Designing a minibinder against a Mangrovibacter STAS domain

This site on the STAS domain-containing protein from Mangrovibacter poses a problem of mixed chemistry. Its helices display aliphatic and aromatic side chains, while neighbouring loops mix nonpolar groups with hydrogen-bonding ones. A binder has to cover the greasy surface without stranding polar atoms away from water.

Target sequence: MAAALQWQLDNGTLSLSGILDQGSLLPLWSQRQVICQALSEIAVGELVRVDTAGLAILLHLVATSRSQGREVVLTGVNEKLDMLSKLYNLPESVFPYTH

Starting binder, 92 residues: MRRFSRFSREFEEVILDFLEFLEKRGGKRGRDPEKREKALERAFNLLVSANAEDIREFQRYFERREERYPPRIAFLLKELLNAFLSIKRLSQ

Backbone model:
Amino acid sequence: MAAALQWQLDNGTLSLSGILDQGSLLPLWSQRQVICQALSEIAVGELVRVDTAGLAILLHLVATSRSQGREVVLTGVNEKLDMLSKLYNLPESVFPYTH
Amino acid sequence: MRRFSRFSREFEEVILDFLEFLEKRGGKRGRDPEKREKALERAFNLLVSANAEDIREFQRYFERREERYPPRIAFLLKELLNAFLSIKRLSQ
């Protein structure tokens, strides 16, 4: 049984859990402007599933925050997300994660 | 670190063609092959910032030429463009 998408924003860290995909992303997307005001980290370690639309949202949050002068890092990237990043050949500046 | 597969290198070429398409619409001339990593960075940044119309126009351009690419690579690009288009439609 897959969990619904949930998130929490605390001290610049956006923590995501559950499923981030085409069908679940709209509430997160609607909060993108608030999220990007102070974003410095996106913690994805509790995500069970991410599809390409979910990836696009992550890329958007990183790019928007960087355009406002903030460095963002993704943490908790699992083997599936790492593989997706390599499949699309995402540069580190576009999808910045630590292991 | 894992090495990129042949598959990932082929996708790289398709996304660079996408960048060239977008830059021509903006009045800029083609890519600089000696700065491939920077061109990929530009391509993804443009994809994030592109409006829905530009993405749809590239989709139409690519659909007429899709047979020129391996089917798996064409699928990946279509998936990526659809993902960004779906998000941009939500932005109203």

Structures and binding effects alike were computed with a model, not measured. Initially, binder helix 4 lay across the target's helices, helix 2 reached its L90–V94 loop, and helix 1 met its K86–N89 segment.

1. The first candidate carried I87->L in helix 4, where isoleucine touched target W29, A56 and I57. It scored above the starting design and became the current lead. Leucine kept those partners, reached target L25 and added a backbone hydrogen bond with W29. Moving the side-chain branch outward probably suited this hydrophobic patch.

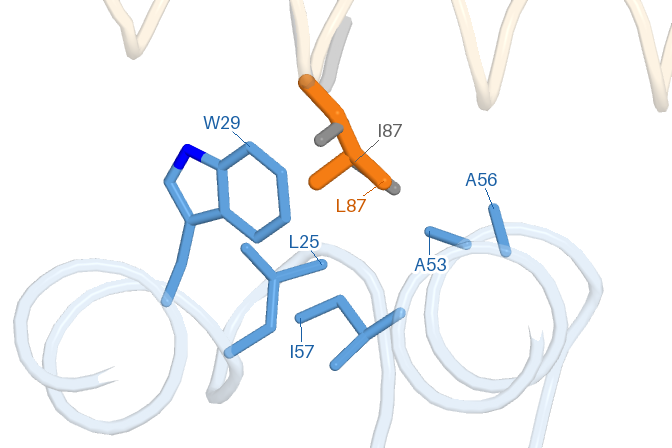
Binder I87->L, with the old side chain gray, the new one orange, and target L25, W29, A53, A56 and I57 blue. Only one of the repeated predictions is pictured each time, with dashes for its possible hydrogen bonds; the text goes by what most predictions agree on, which may be fewer bonds.

2. F7->M/L40->F changed a helix 1 residue resting on target L87 and a helix 2 residue grazing target N89 and P91. The pair was predicted to weaken binding. F40 lay against target N89, L90 and P91, but M7 had no lasting partner and helix 1 lost hydrogen bonds, perhaps outweighing the added packing.

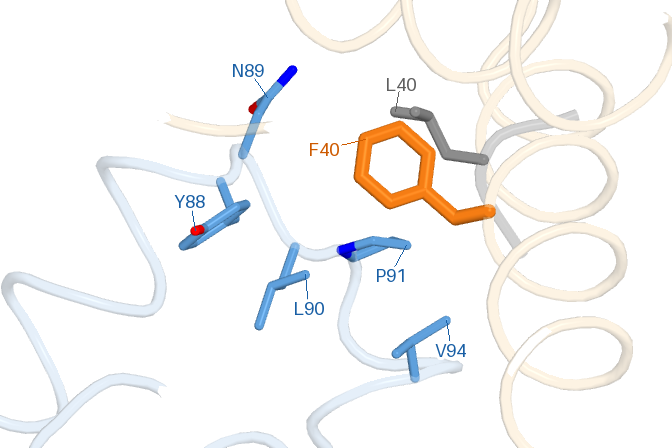
Binder L40->F beside target Y88, N89, L90, P91 and V94.

3. R72->E reversed the charge of a helix 4 residue with no persistent target contact. The candidate scored far below the current lead. The model could not place it reliably. Contacts did not explain this, though altered electrostatics might.

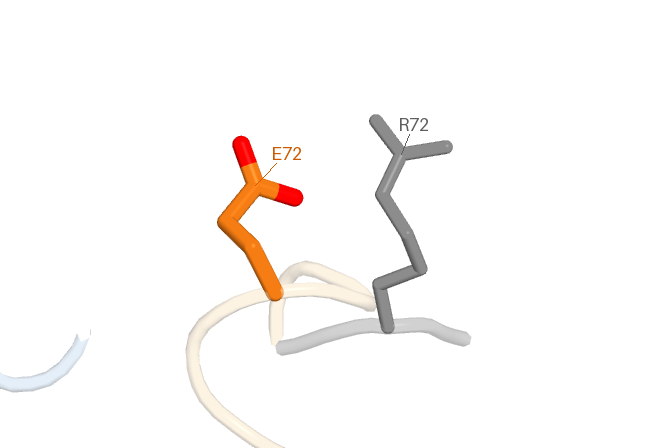
Binder R72->E overlaid on the earlier pose, with no target residue near enough to draw.

4. In F18->Y/L40->T, the helix 1 phenylalanine had no stable target partner, and the leucine only brushed target N89 and P91. The combination was predicted to strengthen binding and became the current lead, retaining binder L87. Y18 hydrogen-bonded to the backbone of target Y88, and T40 sat against target P91. Binder L22 also gained contact with target Y88, and binder E37 with target P91 and S93. The tyrosine hydroxyl plausibly helped, but neither substitution was tested alone.

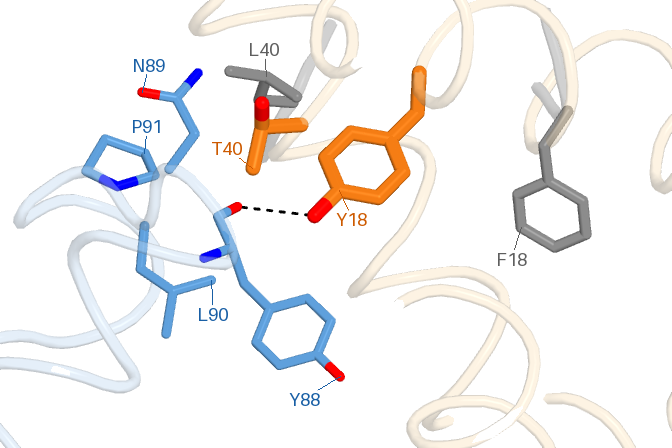
Binder F18->Y/L40->T with target Y88, N89, L90 and P91.

5. R36->N/T40->Y replaced helix 2 residues touching target N89 and P91, respectively. By the model, this candidate was less likely to bind. Y40 covered target L90 and P91, but N36 disengaged and binder L22 left target Y88. Either the shorter residue at 36 or the bulk at 40 could have been responsible.

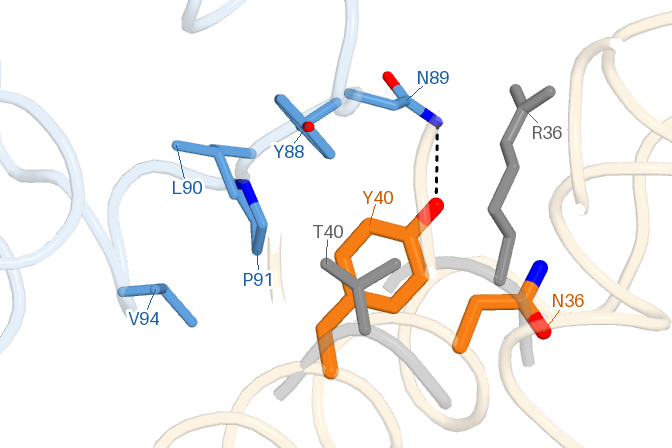
Binder R36->N/T40->Y near target Y88, N89, L90, P91 and V94.

6. S91->D altered a helix 4 serine hydrogen-bonded to target W29 and R32. The substitution was predicted to be neutral and was not kept. Aspartate still bonded to W29, packed against it and formed a salt bridge with R32. The cost of desolvating a charge may have cancelled the gain.

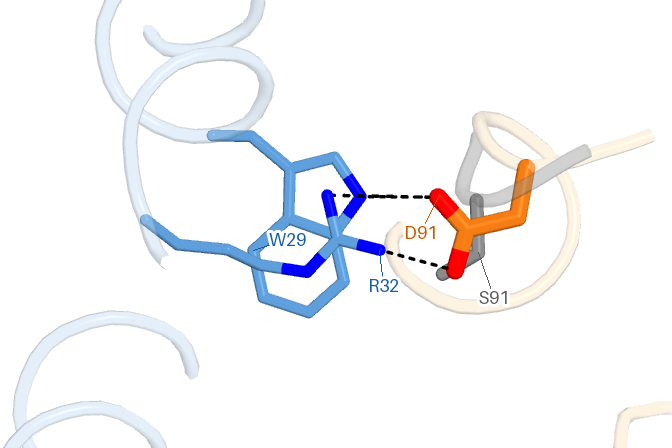
Binder S91->D beside target W29 and R32.

7. R25->K exchanged basic residues in a binder loop that did not engage the target. The candidate scored about level with the current lead, which stayed in place. Lysine found no partner either, consistent with a conservative change outside the interface.

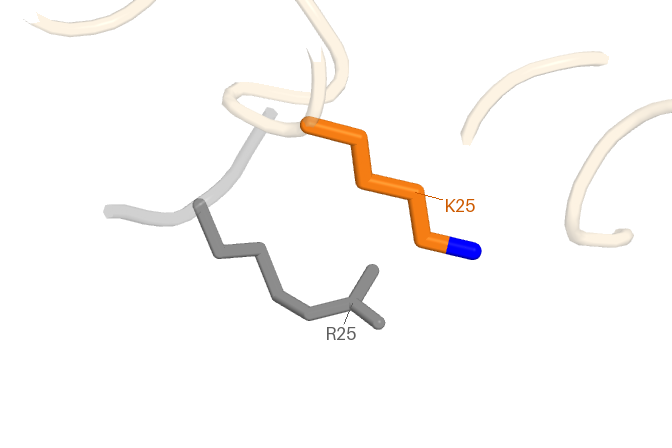
Binder R25->K, with the old binder overlaid on the new pose and no target residue within drawing range.

8. R72->H/L90->V changed two helix 4 residues: the arginine now grazed target L87, and the leucine rested on target L26 and W29. Together they were predicted to be deleterious. H72 made no sustained contact, while V90 kept both partners. Valine may have covered them less fully, but candidate 3 suggested that losing the arginine could also matter.

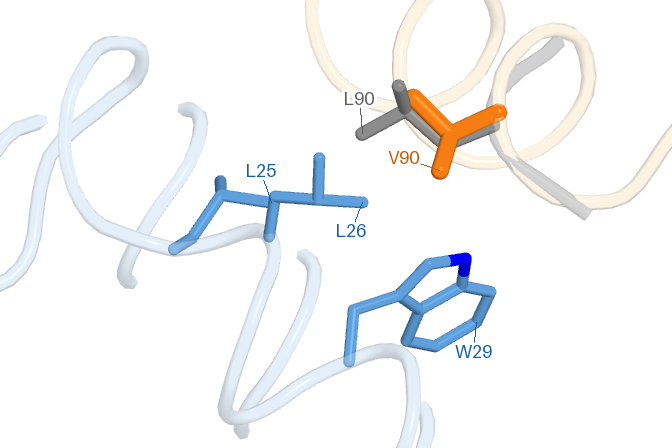
Binder L90->V against target L25, L26 and W29.

9. L90->F put an aromatic ring in place of that same leucine over target L26 and W29. Predicted binding was essentially unchanged, so leucine stayed. Phenylalanine additionally reached target L25, but leucine apparently covered this patch well enough.

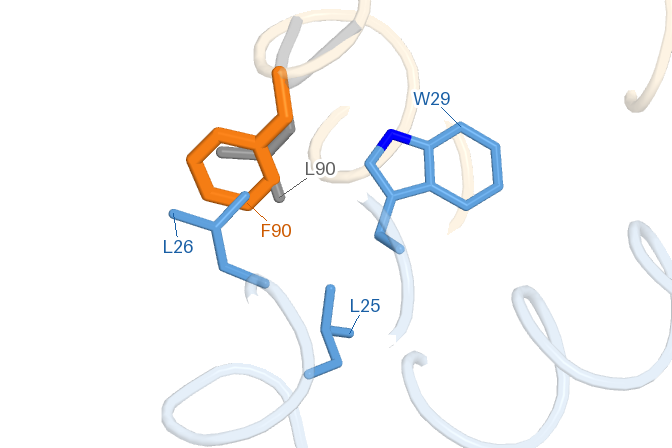
Binder L90->F against target L25, L26 and W29.

10. L87->G removed the binder side chain lying among target L25, W29, A56 and I57. The model judged this candidate far less likely to bind. No dependable bound arrangement emerged. Glycine probably left the hydrophobic patch unfilled and may have loosened helix 4.

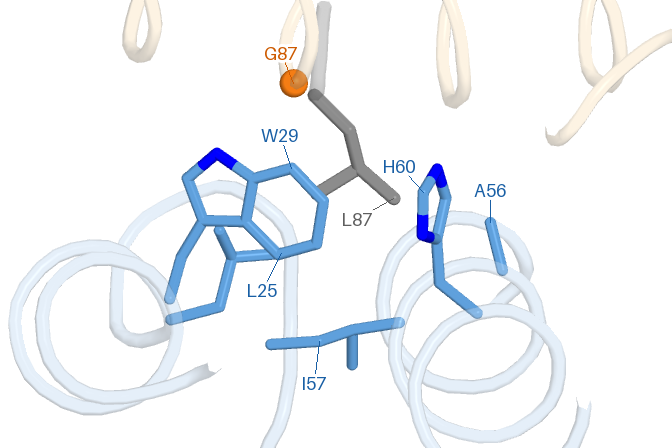
Binder L87->G overlaid on the earlier pose, with target L25, W29, A56, I57 and H60.

11. L22->Q/L87->M replaced the helix 1 leucine touching target Y88 along with that same helix 4 leucine. Binding was predicted to weaken greatly. Q22 only skimmed target N89, M87 traded target L25 for H60, and hydrogen bonds from binder Y18 to target Y88 and from helix 2 to target S93 disappeared. Poorer packing at either position could have shifted the interface.

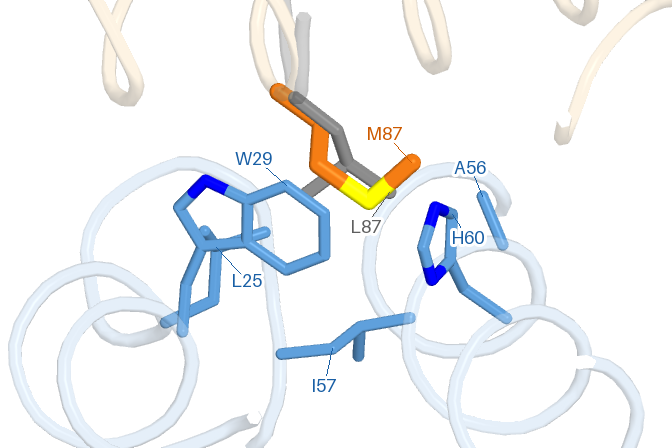
Binder L87->M among target L25, W29, A56, I57 and H60.

12. V48->P changed a helix 2 valine lying against target H60 and A63. It scored below the current lead. Proline kept both partners and added a backbone hydrogen bond with H60, yet binder Y18 and L22 lost their contacts with target Y88. Proline likely distorted the helix, with effects that new contacts elsewhere did not offset.

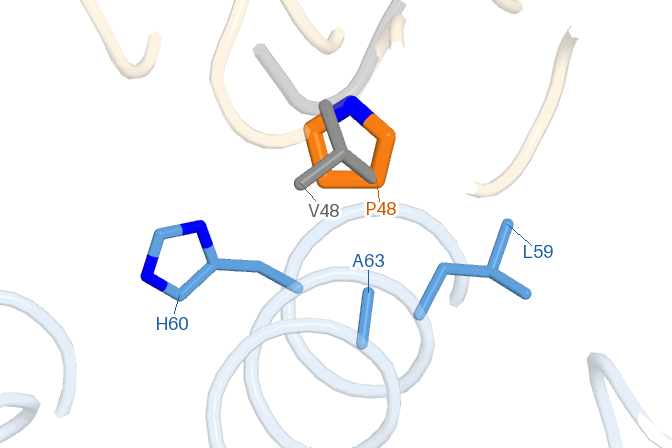
Binder V48->P near target L59, H60 and A63.

13. L80->T/S91->E altered helix 4 where leucine met target Y88 and serine bonded to target W29 and R32. The pair was predicted to be strongly deleterious. T80 hydrogen-bonded to Y88 instead of packing against it, while E91 touched W29 without serine's bonds. Lost nonpolar cover and an overlong acid were both plausible causes.

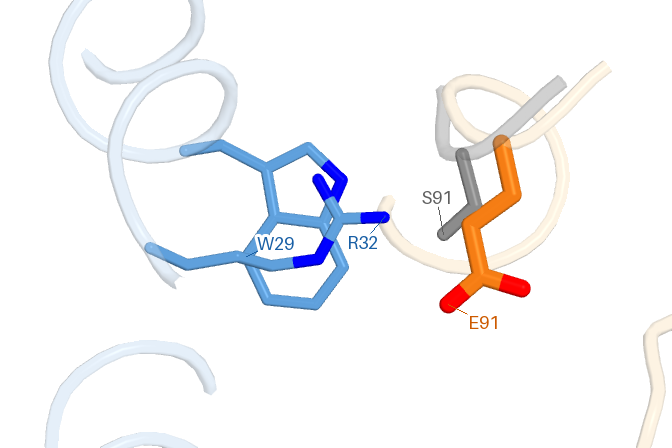
Binder S91->E beside target W29 and R32.

14. Y18->M/L80->V changed two partners of target Y88, one bonded to its backbone and one packed against it. This candidate scored far below the current lead. V80 still touched Y88, but M18 did not, and binder L22 and L76 also lost interactions with it. The network around this tyrosine seemed to have loosened, through either substitution or both.

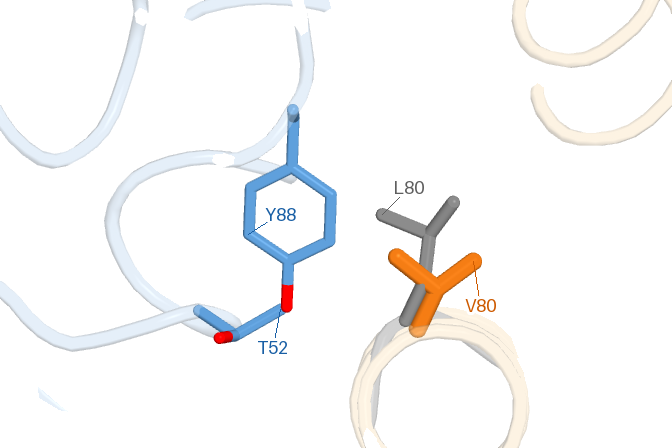
Binder L80->V with target T52 and Y88.

15. Y18->W/L22->F enlarged both helix 1 residues contacting target Y88. The result was less likely to bind, by the model. W18 leaned on Y88 without the backbone hydrogen bond, and F22 moved to target N89. Extra aromatic surface apparently could not replace the earlier fit.

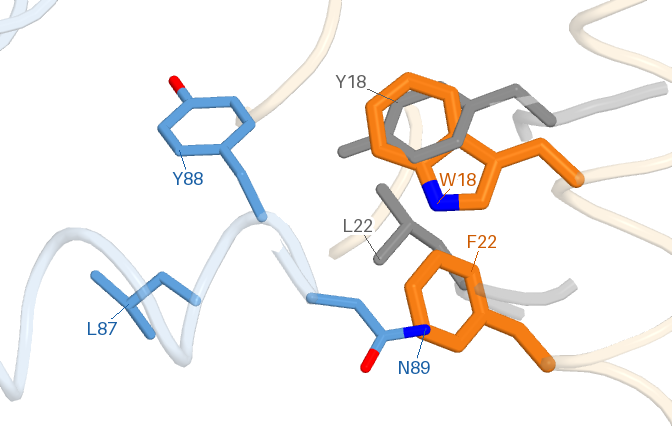
Binder Y18->W/L22->F near target L87, Y88 and N89.

16. E37->R/T40->I replaced two helix 2 neighbours of target P91, the glutamate also bonding to target S93. The model predicted weaker binding. Both new residues touched P91, but R37 made no bond to S93. That loss was a plausible cause, though isoleucine may have contributed.

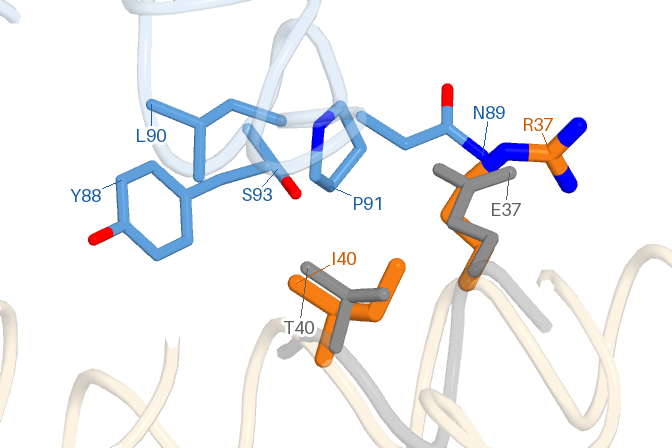
Binder E37->R/T40->I alongside target Y88, N89, L90, P91 and S93.

17. A83->D/K88->Q changed a helix 4 alanine facing target T52 and A53 and a lysine hydrogen-bonded to target H60. Predicted binding fell sharply. D83 kept both neighbours and bonded to T52, while Q88 scarcely reached H60. Burying a carboxylate in a tight space may have been costly, as may losing the lysine's bond.

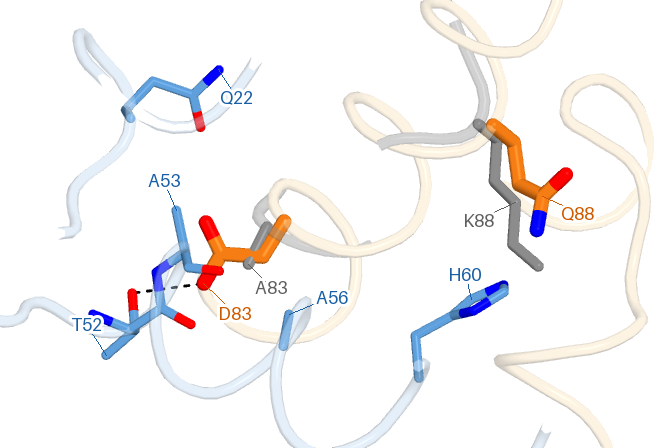
Binder A83->D/K88->Q with target Q22, T52, A53, A56 and H60.

The best design overall was candidate 4, which carried F18->Y/L40->T/I87->L and scored far above the start, with a confidently modelled interface.

Final sequence: MRRFSRFSREFEEVILDYLEFLEKRGGKRGRDPEKREKATERAFNLLVSANAEDIREFQRYFERREERYPPRIAFLLKELLNAFLSLKRLSQ

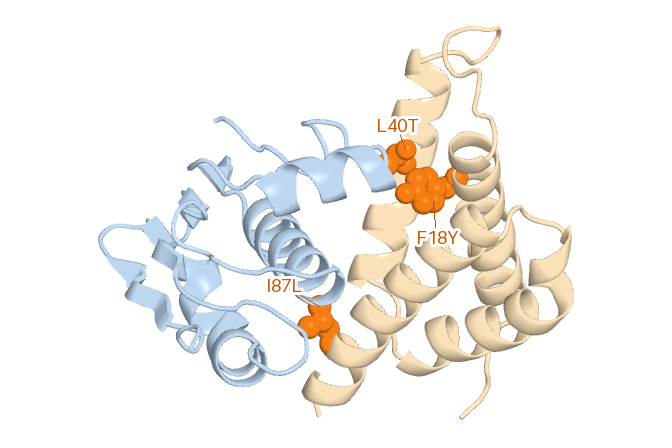
The final complex, with the target pale blue, the binder pale orange and side chains differing from the start as orange spheres.

The predictions favored a nonpolar face on binder helix 4. Leucine did best at 87, against target L25, W29, A56 and I57, and was the only benefit shown in isolation. Binder position 90 accepted leucine or phenylalanine, and 91 serine or aspartate. Binder F44, L76 and F84 supplied further packing but were never varied.

Paired substitutions suggested, less directly, that the model preferred target Y88 surrounded by a hydrogen-bonding tyrosine at binder 18 and leucines at 22 and 80. They also pointed to a small polar residue at binder 40, a hydrogen-bond acceptor at 37, alanine at 83 and lysine at 88. The predictions disfavored glycine at binder 87, proline at 48 and charge reversal at 72, and added bulk or contacts alone did not reliably improve predicted binding.